Client: Which surface does this minibinder cover on its target, a helix-turn-helix domain protein from Micrococcales?

Target: MVYQSSAAPHRPLSEPELDAVFGALAHPVRRAVLHEVASPDRPEAMTELAERLDLSPQALNKHLTTLERARLITRVKQGRATSAQANPEVLDSTRDWIVAMTDYWNTQLDSLQQYIESLHRKNEEGRN

Starting binder: DDDEEDKDLEKFVKRLLKRFKSIIKKRLKKILKNLDKKTAKKIEDAFLKNFDKFAKKILKRMKKN

Predicted starting complex, target first:
């Protein structure tokens, strides 16, 4: 029985969405921001996040805006404070794309291996 | 600033694709280890050429916007 439909409901990223994700991740500061925001002890406030990363508020906001446009983070207002948190759906979809690409090439390698093994089997049989 | 970000994206994706190519090449060498060297090299080169075409399409698309 096939159980594919219930195991991983993540929708695939479109090509523009992939471009935005990899564009946001290409900058080392943005990777550091995302790492902090995705951590279990993530800052509850933007001022703390800026302090941890030694960023001005303007620089942090620019990086958060790029991450938010890529949907890698969301901003949530709680009272007077705004926090940033990682978007698990986009992260999971990015991982799934990497896995799917890997699976495609592994399938091509499996097919090559099976073909080469079949040639050895035919050669053994032809000797007999 | 935009030009610098385009160069950063290209470098980042090129590094990822290069690392993935290295993984593929290691497995190809294992699959082909019992063939004669000339035949193994020919098959390896053809397979990796297909990967290079795939990688080039990804990079070209990212440059276009």

Consultant: Its two helices cover a largely hydrophobic helical surface, spanning target Glu15 to Arg31 and Trp97 to His120. The structures and binding effects, however plausible, are computed rather than measured. Each round changes binder residues in the parent, the best design so far.

Client: Round one makes p.Asp8Tyr in helix one, with p.Phe51His and p.Met62Ser in helix two. The old residues respectively graze target Ala26 and His27, rest on Trp105, and touch Phe22. How does affinity compare with the parent's?

Consultant: It is predicted to fall short. Tyr8 settles against target Ala26, His27 and Pro28, and His51 keeps Trp105, but Ser62 leaves Phe22. Lost hydrophobic contact may outweigh the gain.

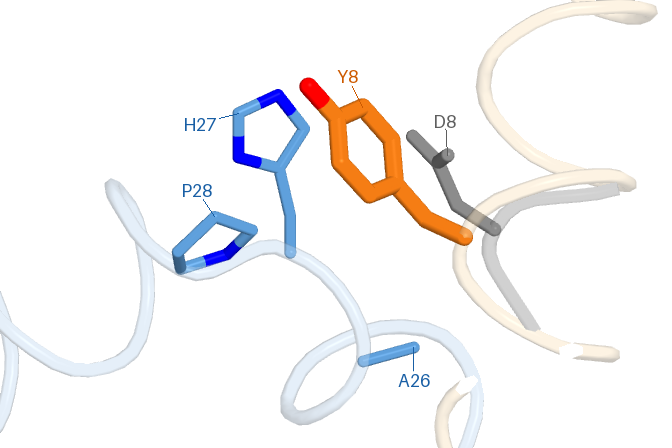
The p.Asp8Tyr change, old side chain gray and new orange, beside target Ala26, His27 and Pro28 in blue. Only one of the repeated predictions is pictured each time, with dashes for its possible hydrogen bonds; some don't hold up in repeat predictions, and the text doesn't count them.

Client: In what direction would p.Phe12Ala, p.Phe20Tyr and p.Leu35Phe move binding? In helix one, Phe12 meets target Phe22, Leu25 and Ala26, and Phe20 meets target Met101, Thr102 and Trp105; loop residue Leu35 grazes target Ile116.

Consultant: Sharply downward, by prediction. No reliable pose emerges; alanine may leave a hydrophobic patch uncovered.

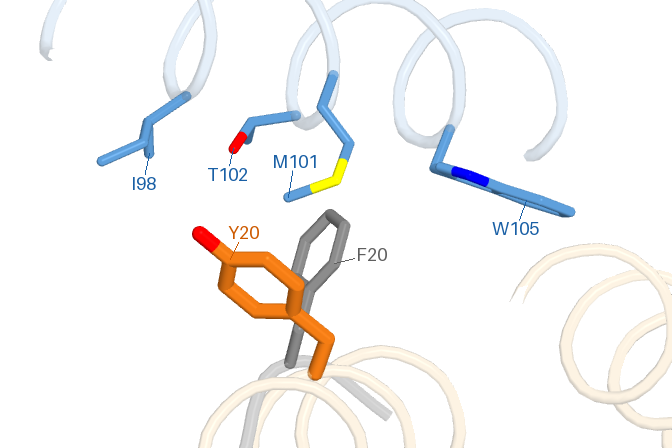
The p.Phe20Tyr change, overlaid on the parent's pose, near target Met101, Thr102 and Trp105.

Client: Where do p.Leu9Ile, p.Ile31Lys and p.Phe51Asn leave us? In helix one, Leu9 touches target Phe22 and Gly23, and Ile31 target Leu109, Leu112 and Gln113; Phe51 meets target Trp105.

Consultant: Far behind the parent in predicted binding. Placement is uncertain, but lysine's charge probably suits those leucines poorly.

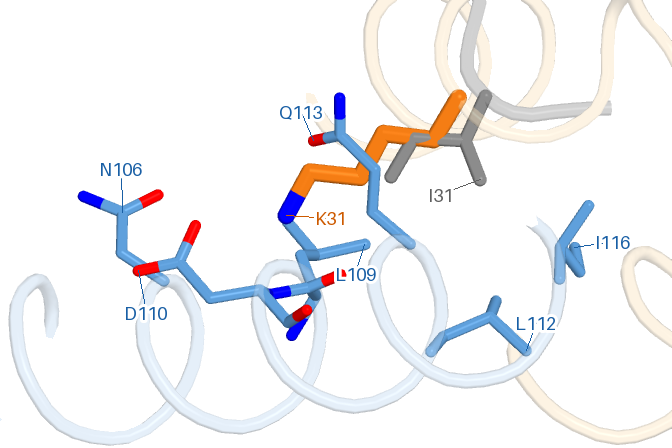
The p.Ile31Lys change, overlaid on the parent's pose, near target Leu109, Leu112 and Gln113.

Client: Beneficial, detrimental or neutral: p.Phe20Tyr, p.Phe47Ile and p.Met62Tyr? Phe47, in helix two, lies against target Trp105, Gln108 and Leu109; the others sit as before.

Consultant: Detrimental, as modelled. Tyr20 hydrogen-bonds to target Thr102's backbone but loses Met101, Ile47 only brushes target Trp105 and Leu112, and Tyr62 trades target Phe22 for Asp19. Thinner hydrophobic packing seems responsible.

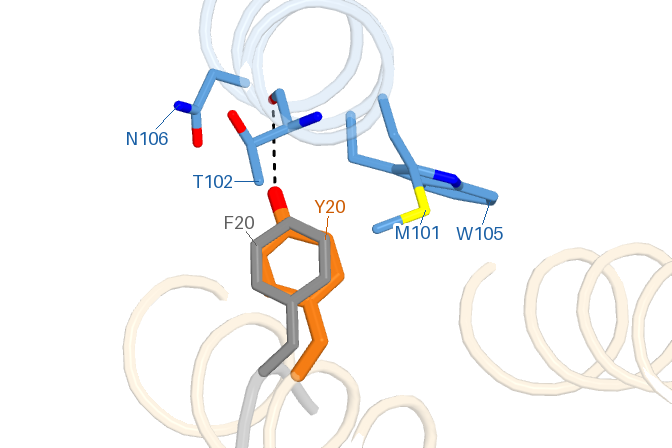
The p.Phe20Tyr change beside target Met101, Thr102 and Trp105.

Client: Should p.Leu9Asn, p.Arg27Phe and p.Phe54Val worsen binding? Leu9 covers target Phe22. Helix one's Arg27 touches target Leu109, salt-bridges Asp110 and hydrogen-bonds Gln113; helix two's Phe54 meets target Met101 and Trp105.

Consultant: Yes, far worse binding is expected, with no dependable pose. Phenylalanine cannot make arginine's polar links, and the other changes plausibly reduce hydrophobic cover.

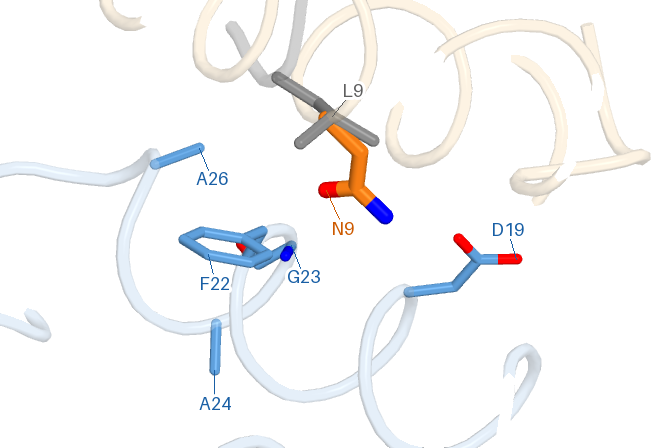
The p.Leu9Asn change beside target Phe22 and Gly23.

Client: How does a variant with p.Asp8Met, p.Phe20Leu and p.Phe54Tyr compare? Asp8 skims target Ala26 and His27, and both phenylalanines touch target Met101 and Trp105.

Consultant: It is predicted to outperform the parent, and replaces it. Met8 lies against target Ala26 and His27, Leu20 keeps target Met101 and Thr102, and Tyr54 retains both partners. Binder Phe12 also reaches target Arg31. Methionine may pack better than aspartate, though no change is isolated.

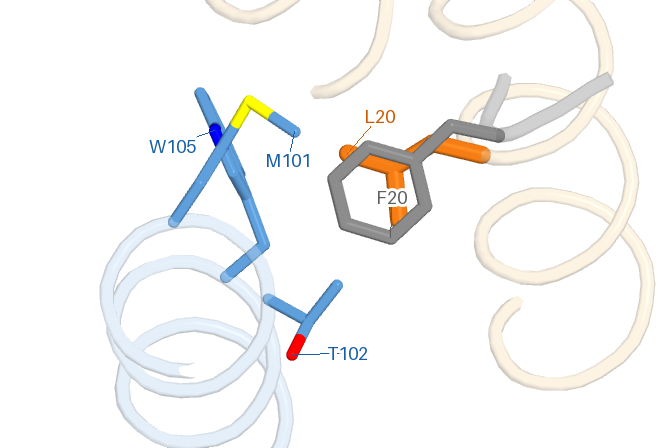
The p.Phe20Leu change beside target Met101, Thr102 and Trp105.

Client: Which way would p.Leu9Tyr, p.Leu32Met and p.Tyr54Asn move binding? Leu9 touches target Phe22, helix one's Leu32 grazes target Ile116, and Tyr54 spans target Met101 and Trp105.

Consultant: Downward, the predictions say. Tyr9 adds target Gly23 and Met32 engages target Ile116, but Asn54 loses target Met101, suggesting that a ring there matters.

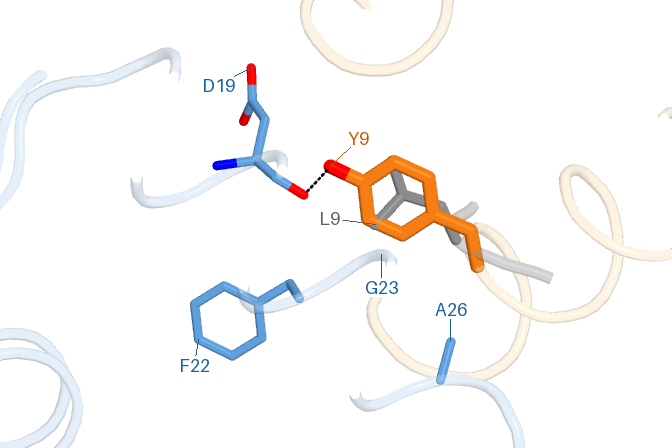
The p.Leu9Tyr change beside target Phe22 and Gly23.

Client: Where do p.Glu5Gln, p.Phe12Arg and p.Leu17Ala, all in helix one, put the design? Glu5 salt-bridges target Arg30, Phe12 covers the patch around target Leu25, and Leu17 brushes target Met101.

Consultant: Far behind in computed binding. The pose is unresolved; arginine would presumably bring positive charge onto a hydrophobic patch beside target Arg31.

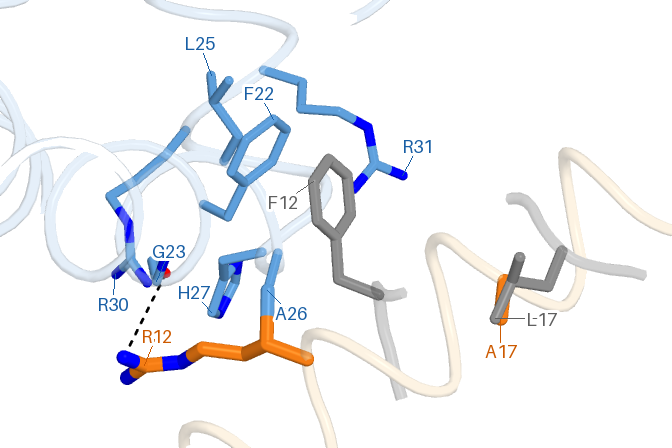
The p.Phe12Arg and p.Leu17Ala changes with target Phe22, Leu25 and Arg31.

Client: Choose a label for p.Met8Asn, p.Ile43Asn and p.Phe47Trp. Met8 touches target Ala26 and His27, helix two's Ile43 target Leu112, and Phe47 target Trp105, Gln108 and Leu109.

Consultant: Detrimental, by prediction. Trp47 adds target Leu112, but Asn8 loosens and Asn43 disengages, probably because short polar side chains pack poorly there.

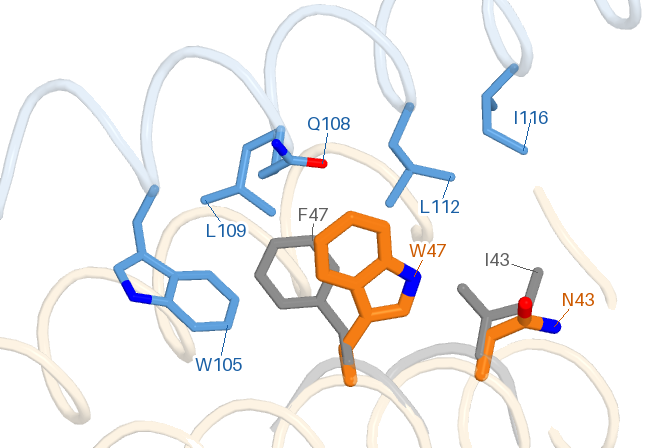
The p.Phe47Trp and p.Ile43Asn changes with target Trp105, Leu109 and Leu112.

Client: Would p.Glu5Leu, p.Leu28Trp and p.Ile58Phe weaken binding? Glu5 pairs with target Arg30, helix one's Leu28 meets target Leu109, and helix two's Ile58 has no lasting target contact.

Consultant: Yes, greatly, as modelled. With no trustworthy pose, a lost salt bridge and crowding by tryptophan are only possibilities.

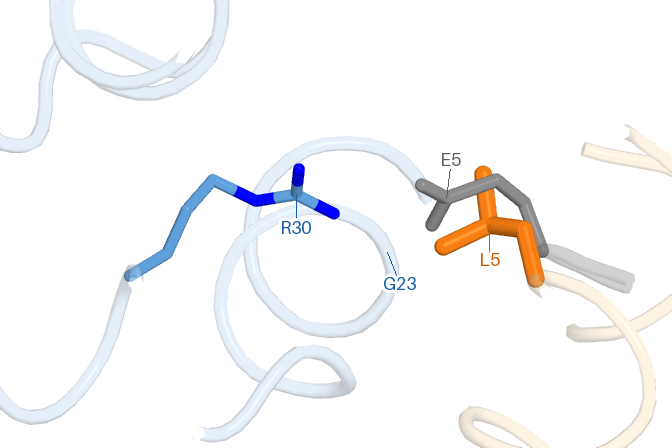
The p.Glu5Leu change beside target Gly23 and Arg30.

Client: How does helix two fare with p.Asn50Val, p.Phe51Glu and p.Met62Thr? Asn50 grazes target Trp105, Phe51 presses against it, and Met62 touches target Phe22.

Consultant: Predicted affinity falls far short of the parent's. Val50 still grazes the tryptophan, Glu51 sets a charge against it, and Thr62 loses target Phe22. Those last two effects look costly.

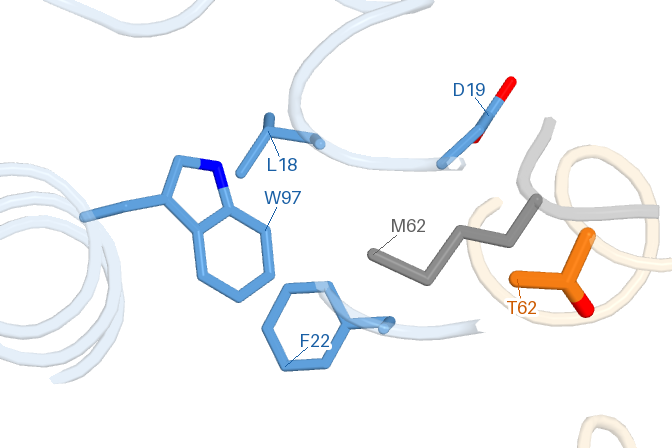
The p.Met62Thr change with target Leu18, Phe22 and Trp97.

Client: Which direction for p.Glu5Gln, p.Phe12Glu and p.Met62Phe? The old residues respectively meet target Arg30, the Leu25 patch and Phe22.

Consultant: Steeply downward in predicted binding. Phe62 touches target Asp19 and Phe22, but Gln5 loses the salt bridge and Glu12 abandons the patch, which apparently prefers a nonpolar partner.

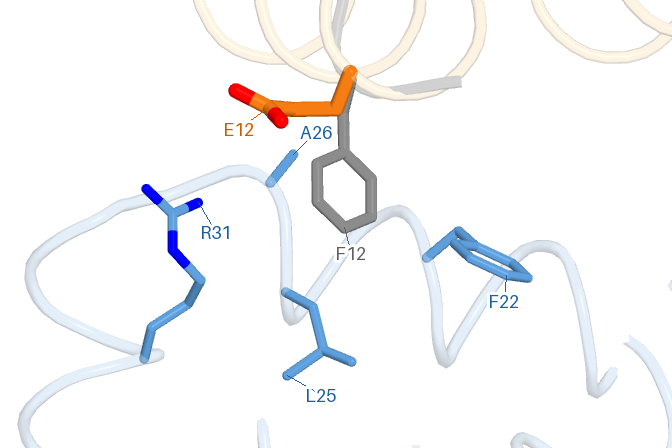
The p.Phe12Glu change with target Phe22, Leu25, Ala26 and Arg31.

Client: Where does a variant with p.Leu28Asp, p.Phe47Pro and p.Phe51Thr stand? Leu28 touches target Leu109, Phe51 target Trp105, and Phe47 both.

Consultant: Far behind, by prediction, and without a credible pose. Proline may disrupt helix two, while aspartate would put charge against a leucine.

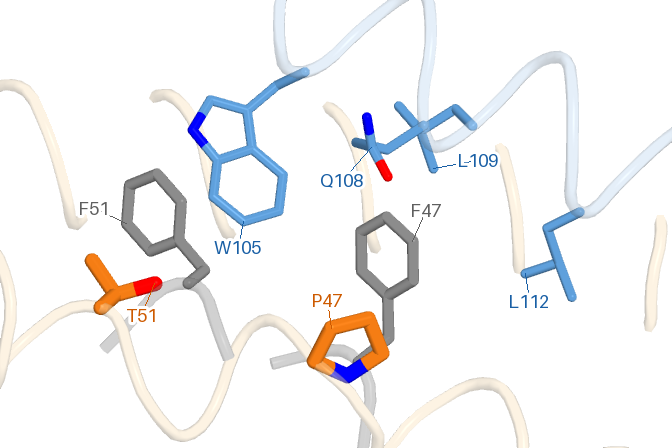
The p.Phe47Pro and p.Phe51Thr changes, overlaid on the parent's pose, near target Trp105 and Leu109.

Client: Which label fits p.Phe12Leu, p.Val13Leu and p.Lys63Val? Phe12 touches target Phe22, Leu25, Ala26 and Arg31; neighboring Val13 and helix two's Lys63 make no stable target contact.

Consultant: Beneficial, as computed, so this becomes the parent. Leu12 keeps only target Leu25, Leu13 takes up target Phe22, and binder Leu16 gains target Met101. Val63 stays uninvolved. The two new leucines may share the former ring's work.

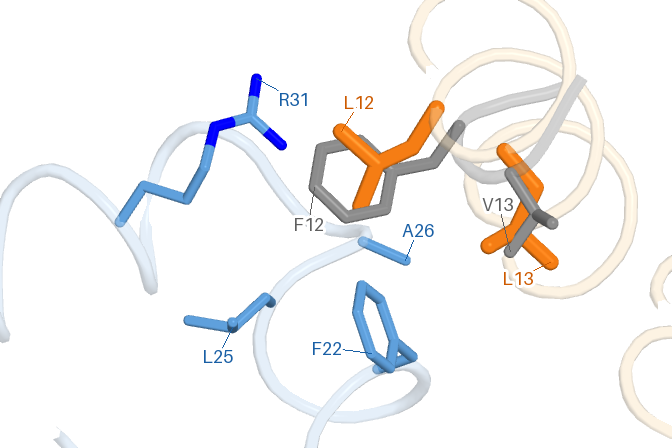
The p.Phe12Leu and p.Val13Leu changes beside target Phe22 and Leu25.

Client: Should p.Glu5Arg, p.Leu9His and p.Leu13Arg worsen binding? Glu5 pairs with target Arg30, Leu9 touches target Phe22 and Ala26, and Leu13 shares that Phe22.

Consultant: Yes, a large drop is predicted. Arg13 keeps target Phe22 and salt-bridges Glu15 and Asp19, but Arg5 loses its partner and His9 shifts to target Gly23. The new bridges apparently cannot compensate.

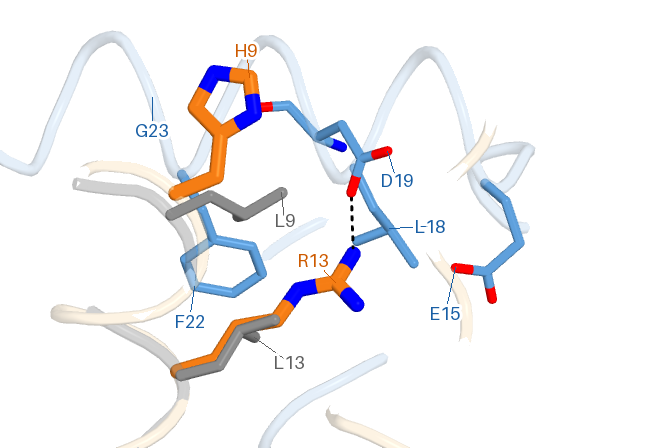
The p.Leu9His and p.Leu13Arg changes, with the parent overlaid on the new pose, near target Glu15, Asp19 and Phe22.

Client: How does affinity compare after p.Leu9His, p.Leu32Tyr and p.Arg61Tyr? Leu9 sits as before, Leu32 lacks a consistent partner, and helix two's Arg61 salt-bridges target Glu15 and Asp19.

Consultant: It is expected to fall far short. No convincing pose results, and tyrosine cannot replace arginine's charge, a possible cause.

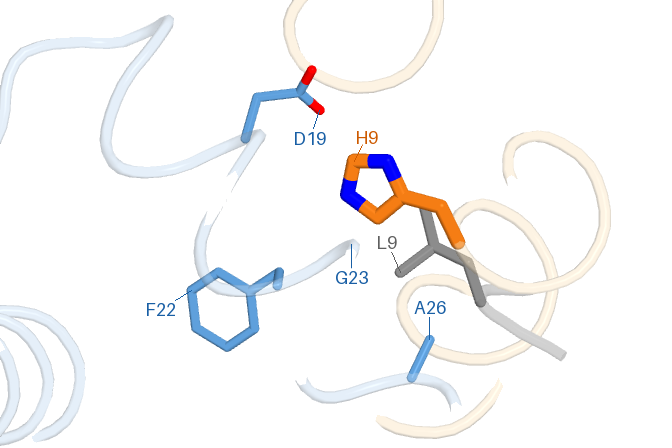
The p.Leu9His change beside target Phe22, Gly23 and Ala26.

Client: In what direction, if any, would helix one's p.Leu12Phe, p.Leu17Phe and p.Ser22Lys move binding? Leu12 touches target Leu25, Leu17 skims target Met101, and Ser22 has no regular partner.

Consultant: Predicted binding stays about level, and the parent remains. Phe17 and Lys22 add no contacts. Phe12 regains its wider patch, but binder Leu13 and Leu16 lose target Phe22 and Met101 respectively, perhaps an even trade.

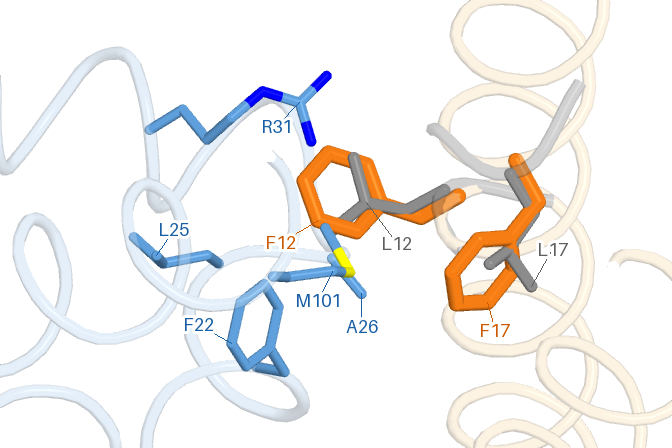
The p.Leu12Phe and p.Leu17Phe changes with target Phe22, Leu25 and Met101.

Client: Where do p.Ile24Leu, p.Asn50Gly and p.Arg61Val leave binding? Helix one's Ile24 touches target Trp105 and Leu109, Asn50 brushes that tryptophan, and Arg61 pairs with target Glu15 and Asp19.

Consultant: Far behind the parent, as modelled. Leu24 and Gly50 keep those contacts, whereas Val61 loses both bridges. That loss, and glycine's tendency to loosen helices, could explain it.

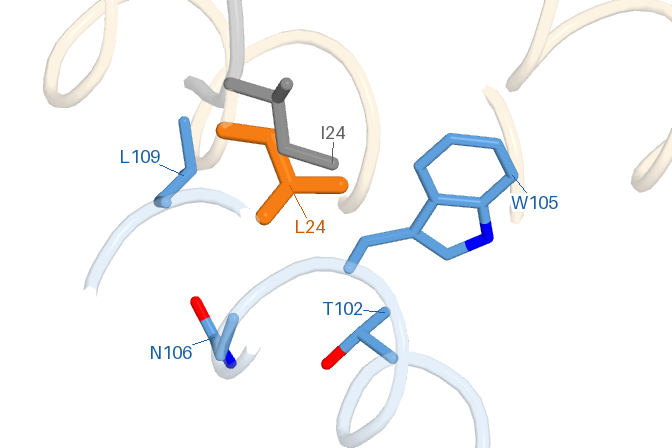
The p.Ile24Leu change beside target Trp105 and Leu109.

Client: Which design is best overall?

Consultant: Round fourteen's, predicted to bind far better than the start. It carries p.Asp8Met, p.Phe12Leu, p.Val13Leu, p.Phe20Leu, p.Phe54Tyr and p.Lys63Val.

Final binder: DDDEEDKMLEKLLKRLLKRLKSIIKKRLKKILKNLDKKTAKKIEDAFLKNFDKYAKKILKRMVKN

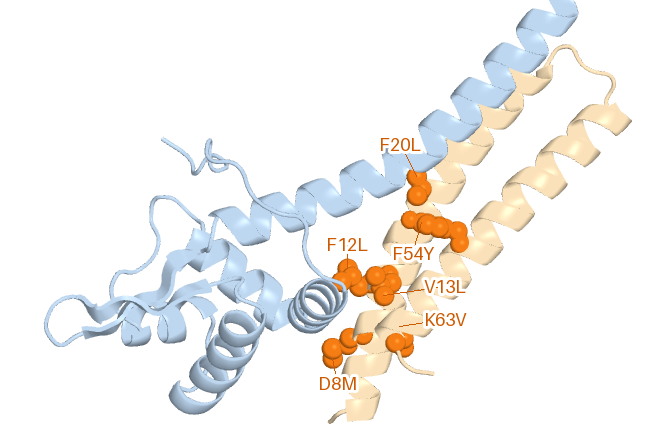
The final complex, target pale blue and binder pale orange, with side chains that differ from the start as orange spheres.

Client: What does this target want from a binder?

Consultant: Changes come in groups, so individual preferences are inferences. The predictions favor nonpolar side chains at binder positions 8, 9, 12, 13 and 62 over the region around target Phe22, Leu25 and Ala26, with leucine or phenylalanine at 12. Along target Met101 to Ile116, they favor aliphatic residues at binder 16, 20, 24, 28, 31, 35 and 43, and aromatic rings at 47, 51 and 54 around target Trp105.

They also favor matched charges: binder Glu5 with target Arg30, binder Arg27 with target Asp110, and binder Arg61 with target Glu15 and Asp19. They disfavor breaking those pairs, putting proline or glycine in the helices, and swapping hydrophobic contacts for small, polar or charged side chains.